Target, an immunity 50 family protein from Hafniaceae: MWFKFATFNEKVKFMFNNEFPLDMVEFENFIFYARSSLSLVFNTHTVPQVYPDKWNKNEFNALTIKLDFYDIIMFSCNGNTLGFECTPIIESTKDETSLTIIKNGFNLKIKSKTMSIGEISPYLDERWIK

Starting binder, a 68-residue minibinder: MSEKAKELMKELAKVSRPNPELHERIVHVIEEEDDAKFAAGLISVILEDMGETSAEIKELVKQIAEAG

Predicted complex (target, then binder):
Amino acid sequence: MWFKFATFNEKVKFMFNNEFPLDMVEFENFIFYARSSLSLVFNTHTVPQVYPDKWNKNEFNALTIKLDFYDIIMFSCNGNTLGFECTPIIESTKDETSLTIIKNGFNLKIKSKTMSIGEISPYLDERWIK
Amino acid sequence: MSEKAKELMKELAKVSRPNPELHERIVHVIEEEDDAKFAAGLISVILEDMGETSAEIKELVKQIAEAG
């Protein structure tokens, strides 16, 4: 499981009953921050089994998930296009996490000491409304 | 979240202090979540993951879920 060593992974475990593949996700954006942190944002159409009651106030068919990387050891990025579907390759130990995204000439690689599960938010993807 | 659930969350944070890793994870949930039942579910996952056996802690989590 890609989230096994992620900090605050209880959200993924609880919301998805340990069944959350990070495959065929839309890569929305990334931000490299000062003080050695980097955030990636993905969109998915995986519907959670459990979620806060307030999510029922508005229809949703998709989630935004943020992955936060801290204490960056290596970061490289080459390419000029985002918004594509991909399956990030995540390999983790208790001491280190790597992420790789390669799609149509875009290449992003991260190595960090930790990765955290960030915000998970619902939204309605109008491309999926019938 | 009810006022009763908020008071129970404060007590849970207090009794978790002897275990720093557990305390940090519980406080994170308390700070990030405003739905008592959902928060209690997350904390229950943390307890299972860490092998926590305290009856007092487990009872507090149950009471938080019931208070709403």

The site on the target combines a helical stretch (Asn9, Glu10, Lys11, Lys13, Phe14, Met15) with loop residues Phe8, Val50, Tyr51 and Pro52, followed by helical Asp53 and Lys54. The binder meets it with helix 2, helix 3 and the loop between them. Each mutant is compared with the incumbent, the best design so far. All structures and binding changes here come from a computer model's assessment of each interface, not from measurement.

## Mutant 1: Arg25Lys

Arg25, in binder helix 2, forms a salt bridge with target Glu10. Compared with the incumbent, the binder carrying Arg25Lys shows a predicted loss of affinity, so arginine stays.

Lysine still makes the bridge, but binder Leu42 loses contact with Glu10, and binder Asp49 ends up near that same negative charge. Arginine's broader charged group may hold Glu10 in a better position.

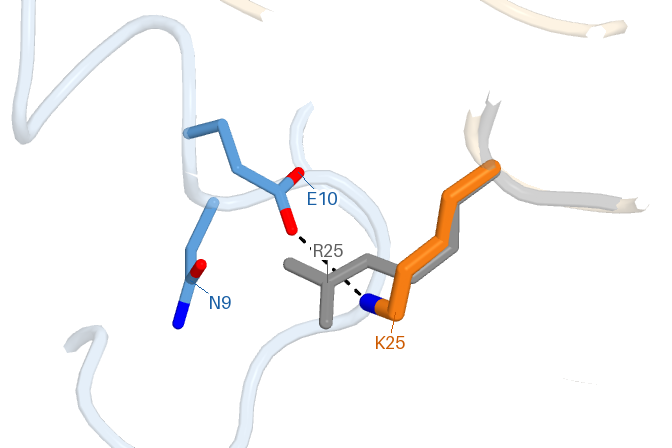
Arg25Lys near target Asn9 and Glu10, with the old side chain gray, the new one orange and target residues blue. The close-ups each come from a single predicted structure, whose polar contacts are dashed; the description keeps to bonds found in a majority of the models.

## Mutant 2: Leu42Ile

Leu42, in binder helix 3, rests against target Glu10, Lys11 and Phe14. Relative to the incumbent, Leu42Ile is predicted to bind better, and it becomes the new incumbent.

Isoleucine keeps the same partners, while binder Glu33 gains a salt bridge to target Lys11 and binder Phe38 now touches that lysine too. Branching nearer the backbone may let the neighbors settle around Lys11, apparently outweighing a new close approach of binder Asp49 to Glu10.

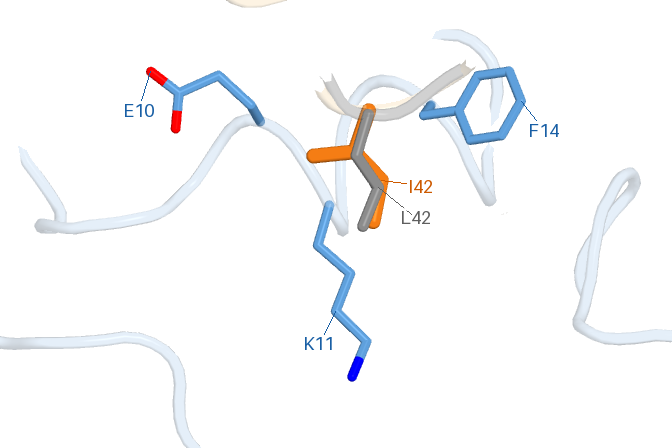
Leu42Ile with target Glu10, Lys11 and Phe14.

## Mutant 3: Glu33Tyr

Glu33, in the binder's loop, now pairs with target Lys11. For the Glu33Tyr variant, predicted binding stays about the same, and the incumbent is kept.

Tyrosine lies against target Pro52 instead. Binder Phe38 lets go of Lys11, but binder Glu32 takes over the salt bridge, which may offset the losses.

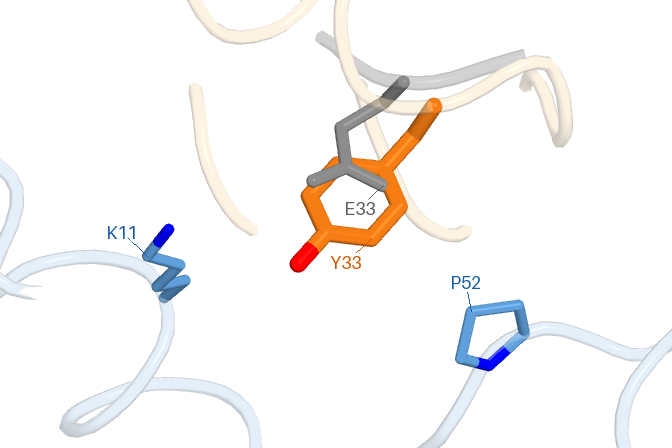
Glu33Tyr with target Lys11 and Pro52.

## Mutant 4: Val45Leu

Val45, in binder helix 3, contacts target Glu10, Lys13 and Phe14. With Val45Leu in place, modelled binding falls, so valine stays.

Leucine reaches the same residues, but the salt bridge from binder Asp49 to Lys13 disappears. The longer side chain plausibly nudges that lysine out of reach.

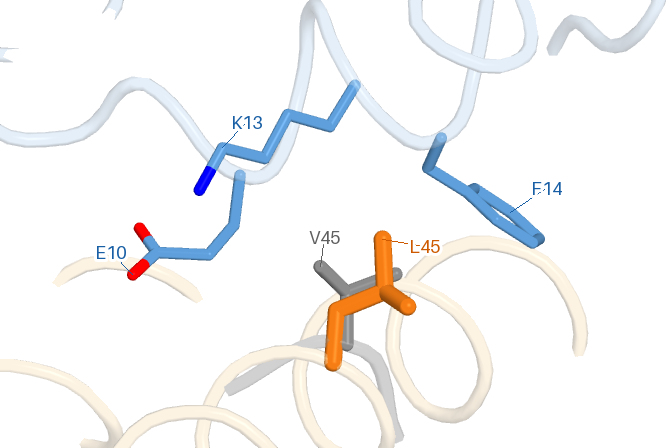
Val45Leu with target Glu10, Lys13 and Phe14.

## Mutant 5: Phe38His

Phe38, in binder helix 3, nestles among target Lys11, Phe14, Met15, Val50, Tyr51 and Pro52. Between Phe38His and the incumbent, the predicted binding advantage goes to the incumbent.

Histidine loses Lys11 and Val50. Binder Glu32 replaces Glu33 as Lys11's partner, and binder Asp34 leans against target Lys54. A smaller, more polar ring probably suits this largely hydrophobic pocket less well.

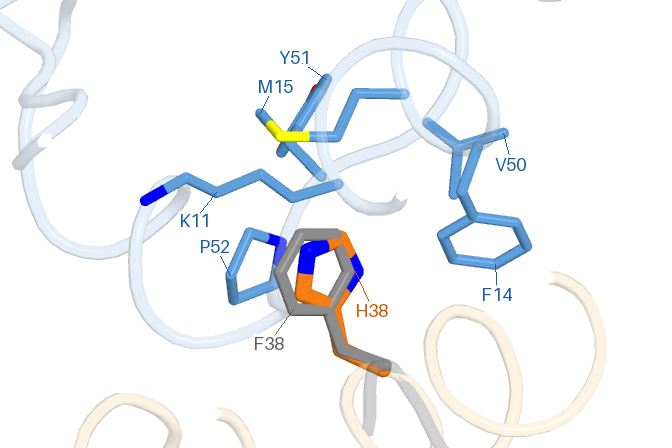
Phe38His with target Lys11, Phe14, Met15, Val50, Tyr51 and Pro52.

## Mutant 6: Ile42Ala

The binder's Ile42 sits against target Glu10, Lys11 and Phe14. Next to the incumbent, the binder carrying Ile42Ala shows a computed loss of affinity and is dropped.

Alanine only grazes Glu10 and Phe14. Binder Val29 picks up contact with Glu10, and binder Asp49 is no longer close to that charge, but a lone methyl group likely leaves too much space unfilled.

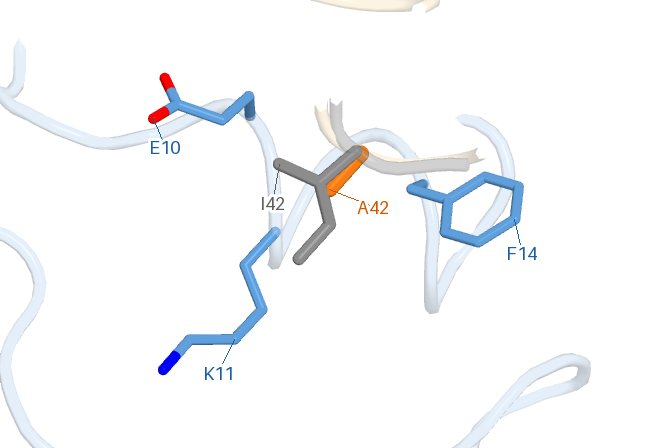
Ile42Ala with target Glu10, Lys11 and Phe14.

## Mutant 7: Glu33Gln

This replacement removes the charge that binder Glu33 uses to pair with target Lys11. Relative to the incumbent, Glu33Gln is expected to bind about the same, so glutamate stays.

Glutamine just brushes target Pro52. Binder Phe38 loses Lys11, while binder Asp34 adds contact with target Lys54. As with tyrosine, binder Glu32 steps in at Lys11, which may cushion the change.

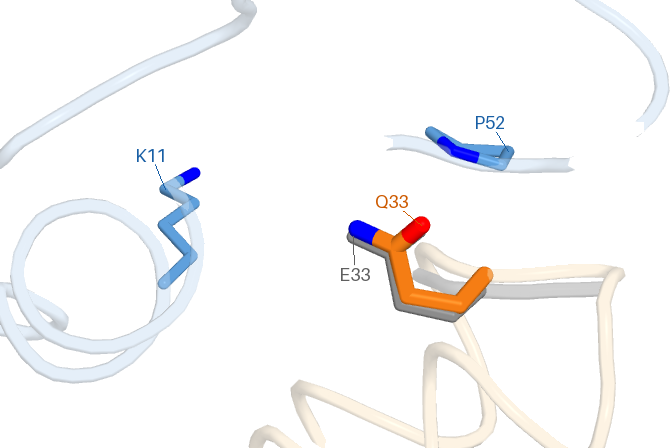
Glu33Gln with target Lys11 and Pro52.

## Mutant 8: Glu33Asp

Here binder Glu33, the partner of target Lys11, is shortened but keeps its charge. For the Glu33Asp variant, predicted binding deteriorates, and the incumbent stands.

Aspartate makes no lasting contact with the target. Binder Glu32 again bridges to Lys11, so that backup does not guarantee a tie. The contacts do not clearly explain why aspartate trails glutamine.

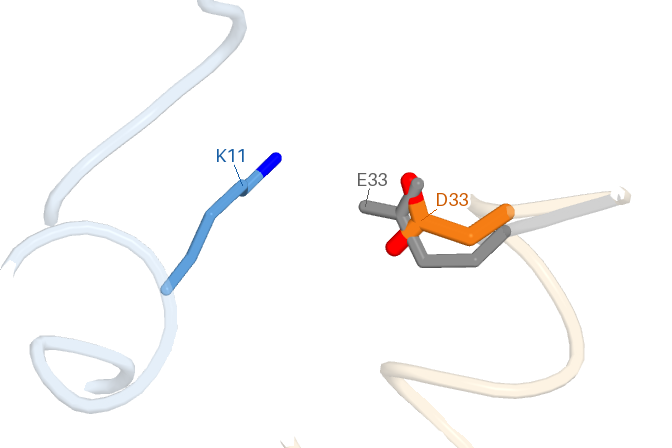
Glu33Asp with target Lys11.

## Mutant 9: Asp49Tyr

Asp49, in binder helix 3, forms a salt bridge with target Lys13 but also lies near the like-charged target Glu10. With Asp49Tyr in place, computed binding falls, so aspartate stays.

Tyrosine removes both the attraction and the repulsion, and makes only glancing contact with Lys13. The bridge seems to be worth more than the repulsion costs.

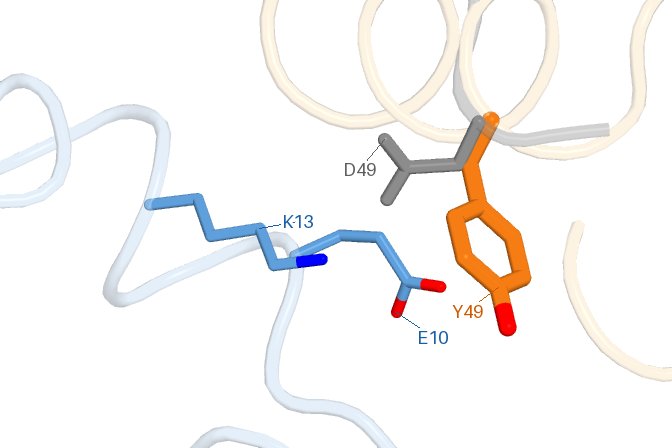
Asp49Tyr with target Glu10 and Lys13.

## Mutant 10: His28Met

His28, in binder helix 2, lies against target Phe8. In predicted binding, His28Met against the incumbent comes out in the incumbent's favor.

Methionine still touches Phe8, but binder Glu33 and Phe38 both lose target Lys11, and binder Ile42 loses target Phe14. Histidine's flat ring may help set how the whole binder sits.

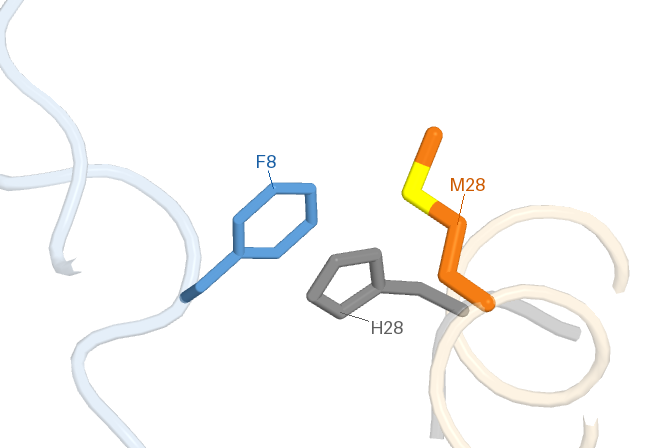
His28Met with target Phe8.

## Mutant 11: Ile42Tyr

A large aromatic replaces binder Ile42, which contacts target Glu10, Lys11 and Phe14. Compared with the incumbent, the binder carrying Ile42Tyr shows a modelled loss of affinity, so isoleucine stays.

Tyrosine retains those partners, but binder Phe38 no longer touches Lys11. The ring may be too bulky to let its neighbors fit closely.

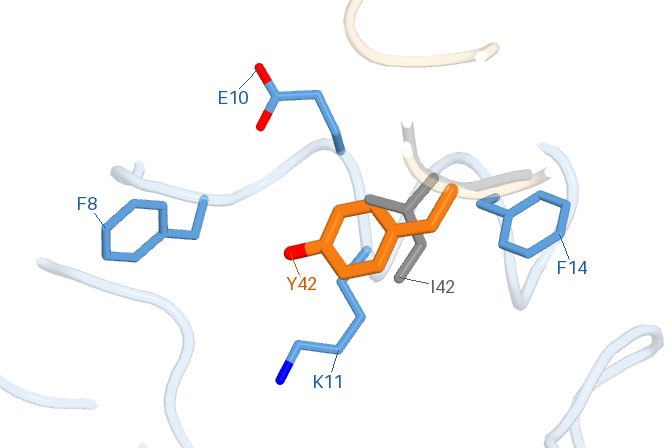
Ile42Tyr with target Phe8, Glu10, Lys11 and Phe14.

## Mutant 12: Glu33Met

This replacement swaps the binder acid paired with target Lys11 for a flexible nonpolar chain. Relative to the incumbent, Glu33Met is predicted to bind far worse and is discarded.

Methionine finds no stable partner on the target, and binder Phe38 loses Lys11. Unlike in the other mutants at this position, binder Glu32 does not take over. Leaving Lys11 without a salt bridge may account for the size of the drop.

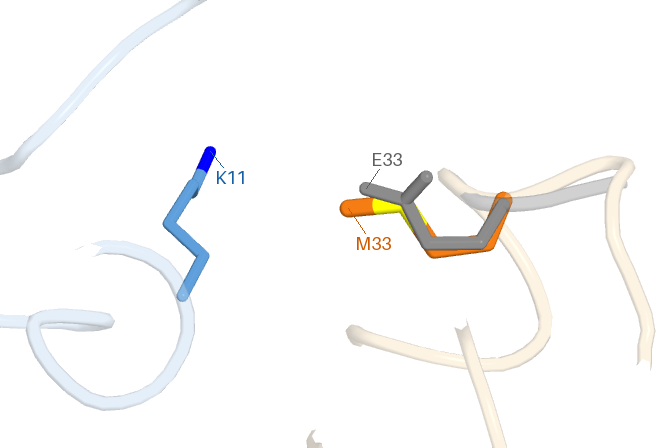
Glu33Met with target Lys11.

## Mutant 13: Ile42Phe

Phenylalanine takes the place of binder Ile42 against target Glu10, Lys11 and Phe14. For the Ile42Phe variant, predicted binding deteriorates sharply, and the incumbent holds.

The new ring touches Glu10 and Lys11 but misses Phe14. Both aromatics seem a poor fit here, and the lost Phe14 contact may be why this one fares worse than tyrosine.

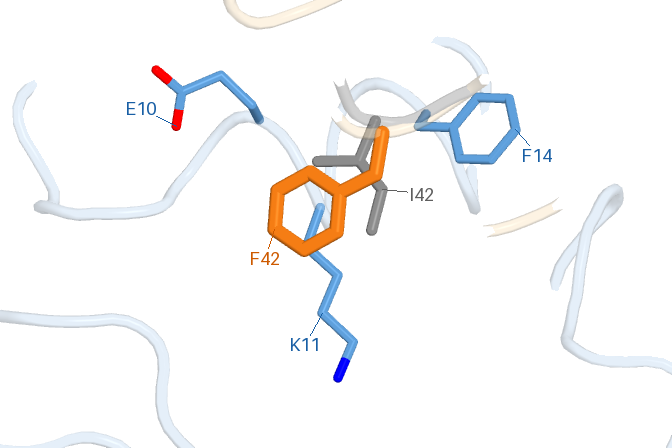
Ile42Phe with target Glu10, Lys11 and Phe14.

## Mutant 14: Gly41Asn

Gly41, in binder helix 3, makes only faint contact with target Phe14. With Gly41Asn in place, modelled binding falls steeply, so glycine stays.

Asparagine presses against Phe14, and binder Ile42 loses its own contact with that ring. Glycine probably leaves room for Phe14 to approach the helix, and a polar amide in that space gets in the way.

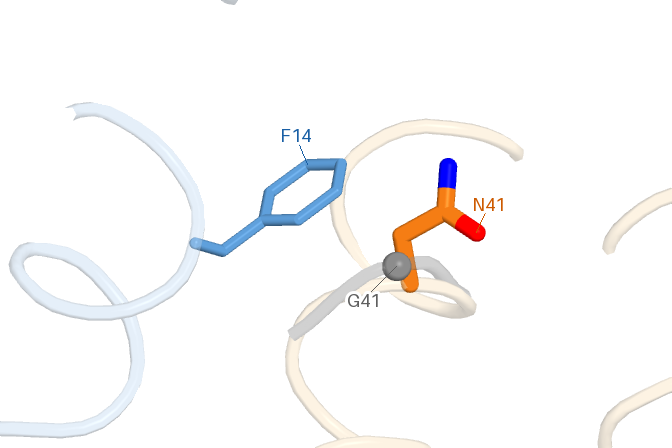
Gly41Asn with target Phe14.

## Mutant 15: His28Ile

A branched aliphatic side chain replaces binder His28 beside target Phe8. Setting His28Ile against the incumbent, the expected binding advantage lies with the incumbent.

Isoleucine keeps the Phe8 contact, but binder Ile42 loses target Phe14, just as it does with methionine. This suggests that touching Phe8 is not enough, and that histidine's shape or polarity matters.

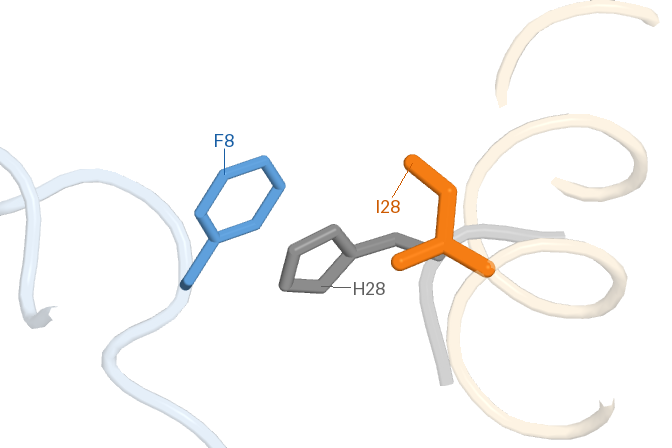
His28Ile with target Phe8.

## Mutant 16: Val45Tyr

The binder's Val45 fits against target Glu10, Lys13 and Phe14. In comparison with the incumbent, the binder carrying Val45Tyr shows a large predicted loss of affinity and is set aside.

Tyrosine keeps Lys13 and Phe14 but loses Glu10. Taken with leucine, this points to a tight spot where the cost grows with side-chain size.

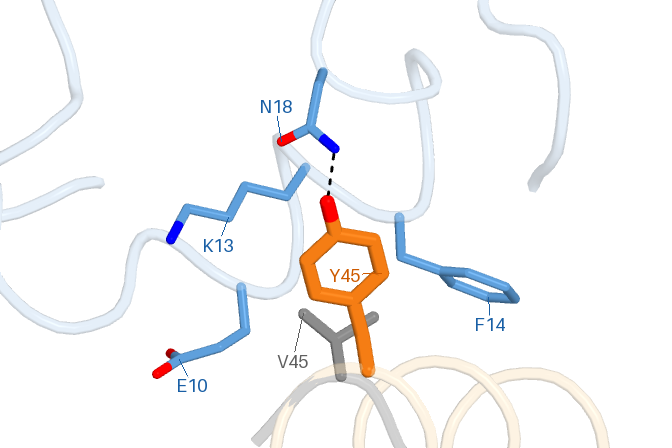
Val45Tyr with target Glu10, Lys13, Phe14 and Asn18.

## Mutant 17: Asp35Glu

Asp35, in the binder's loop, touches target Pro52 and hydrogen-bonds to the backbone of target Asp53, whose negative charge is close by. Relative to the incumbent, Asp35Glu is predicted to bind better, and it is carried forward.

Glutamate lies along Pro52, Asp53 and target Lys54, and hydrogen-bonds to the backbone of both Asp53 and Lys54. The like charge remains nearby, but the extra methylene probably lets the carboxylate better reach the backbone NH groups exposed at the start of this target helix.

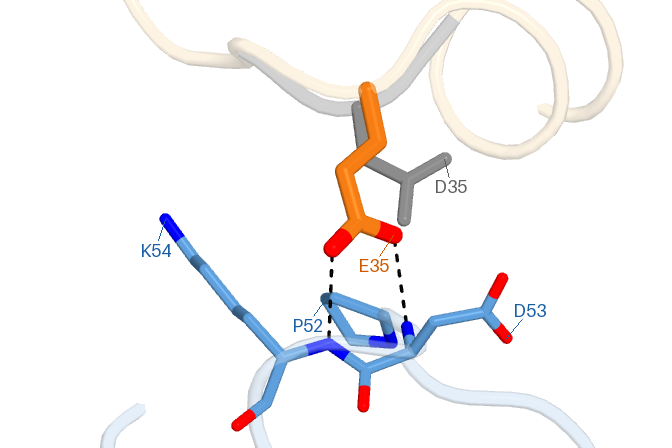
Asp35Glu with target Pro52, Asp53 and Lys54.

## What this target wants

The best design overall carries Leu42Ile and Asp35Glu. It has a confidently modelled interface and is predicted to bind better than the starting binder.

Final binder: MSEKAKELMKELAKVSRPNPELHERIVHVIEEEDEAKFAAGIISVILEDMGETSAEIKELVKQIAEAG

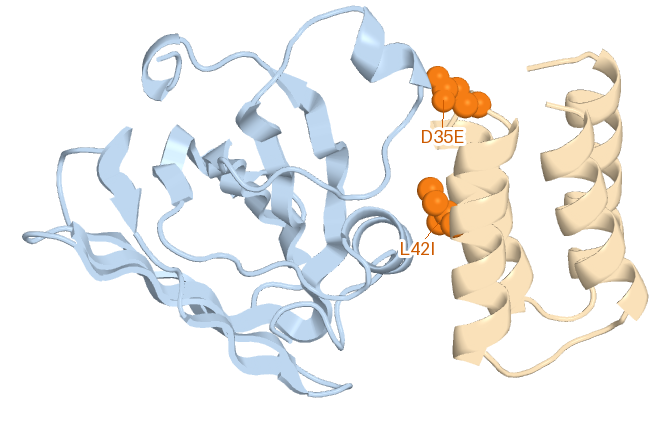
The final complex, with the target pale blue, the binder pale orange and the side chains that differ from the start as orange spheres.

The predictions favor a closely fitted nonpolar face on binder helix 3: Phe38 in the pocket around target Phe14, Met15 and Pro52, glycine at 41 to leave room for Phe14, a medium-sized branched isoleucine at 42 and a compact valine at 45. On helix 2, they prefer histidine at 28 against target Phe8.

Around that core they favor complementary charges, with binder Arg25 at target Glu10, binder Asp49 at target Lys13, and an acid at target Lys11, supplied by Glu33 or sometimes Glu32. Binder Glu35 has the reach for the backbone of target Asp53 and Lys54. Binder Asp34 also pairs with Lys54, and binder Ile46 touches Glu10, though neither is varied here.

The models argue against added bulk at binder positions 41 and 45, aromatics or alanine at 42, histidine at 38, and aspartate or methionine at 33. They also disfavor lysine at 25, tyrosine at 49, and methionine or isoleucine at 28. Above all, avoid replacements that keep their own contacts while pulling neighbors away from target Lys11, Lys13 or Phe14.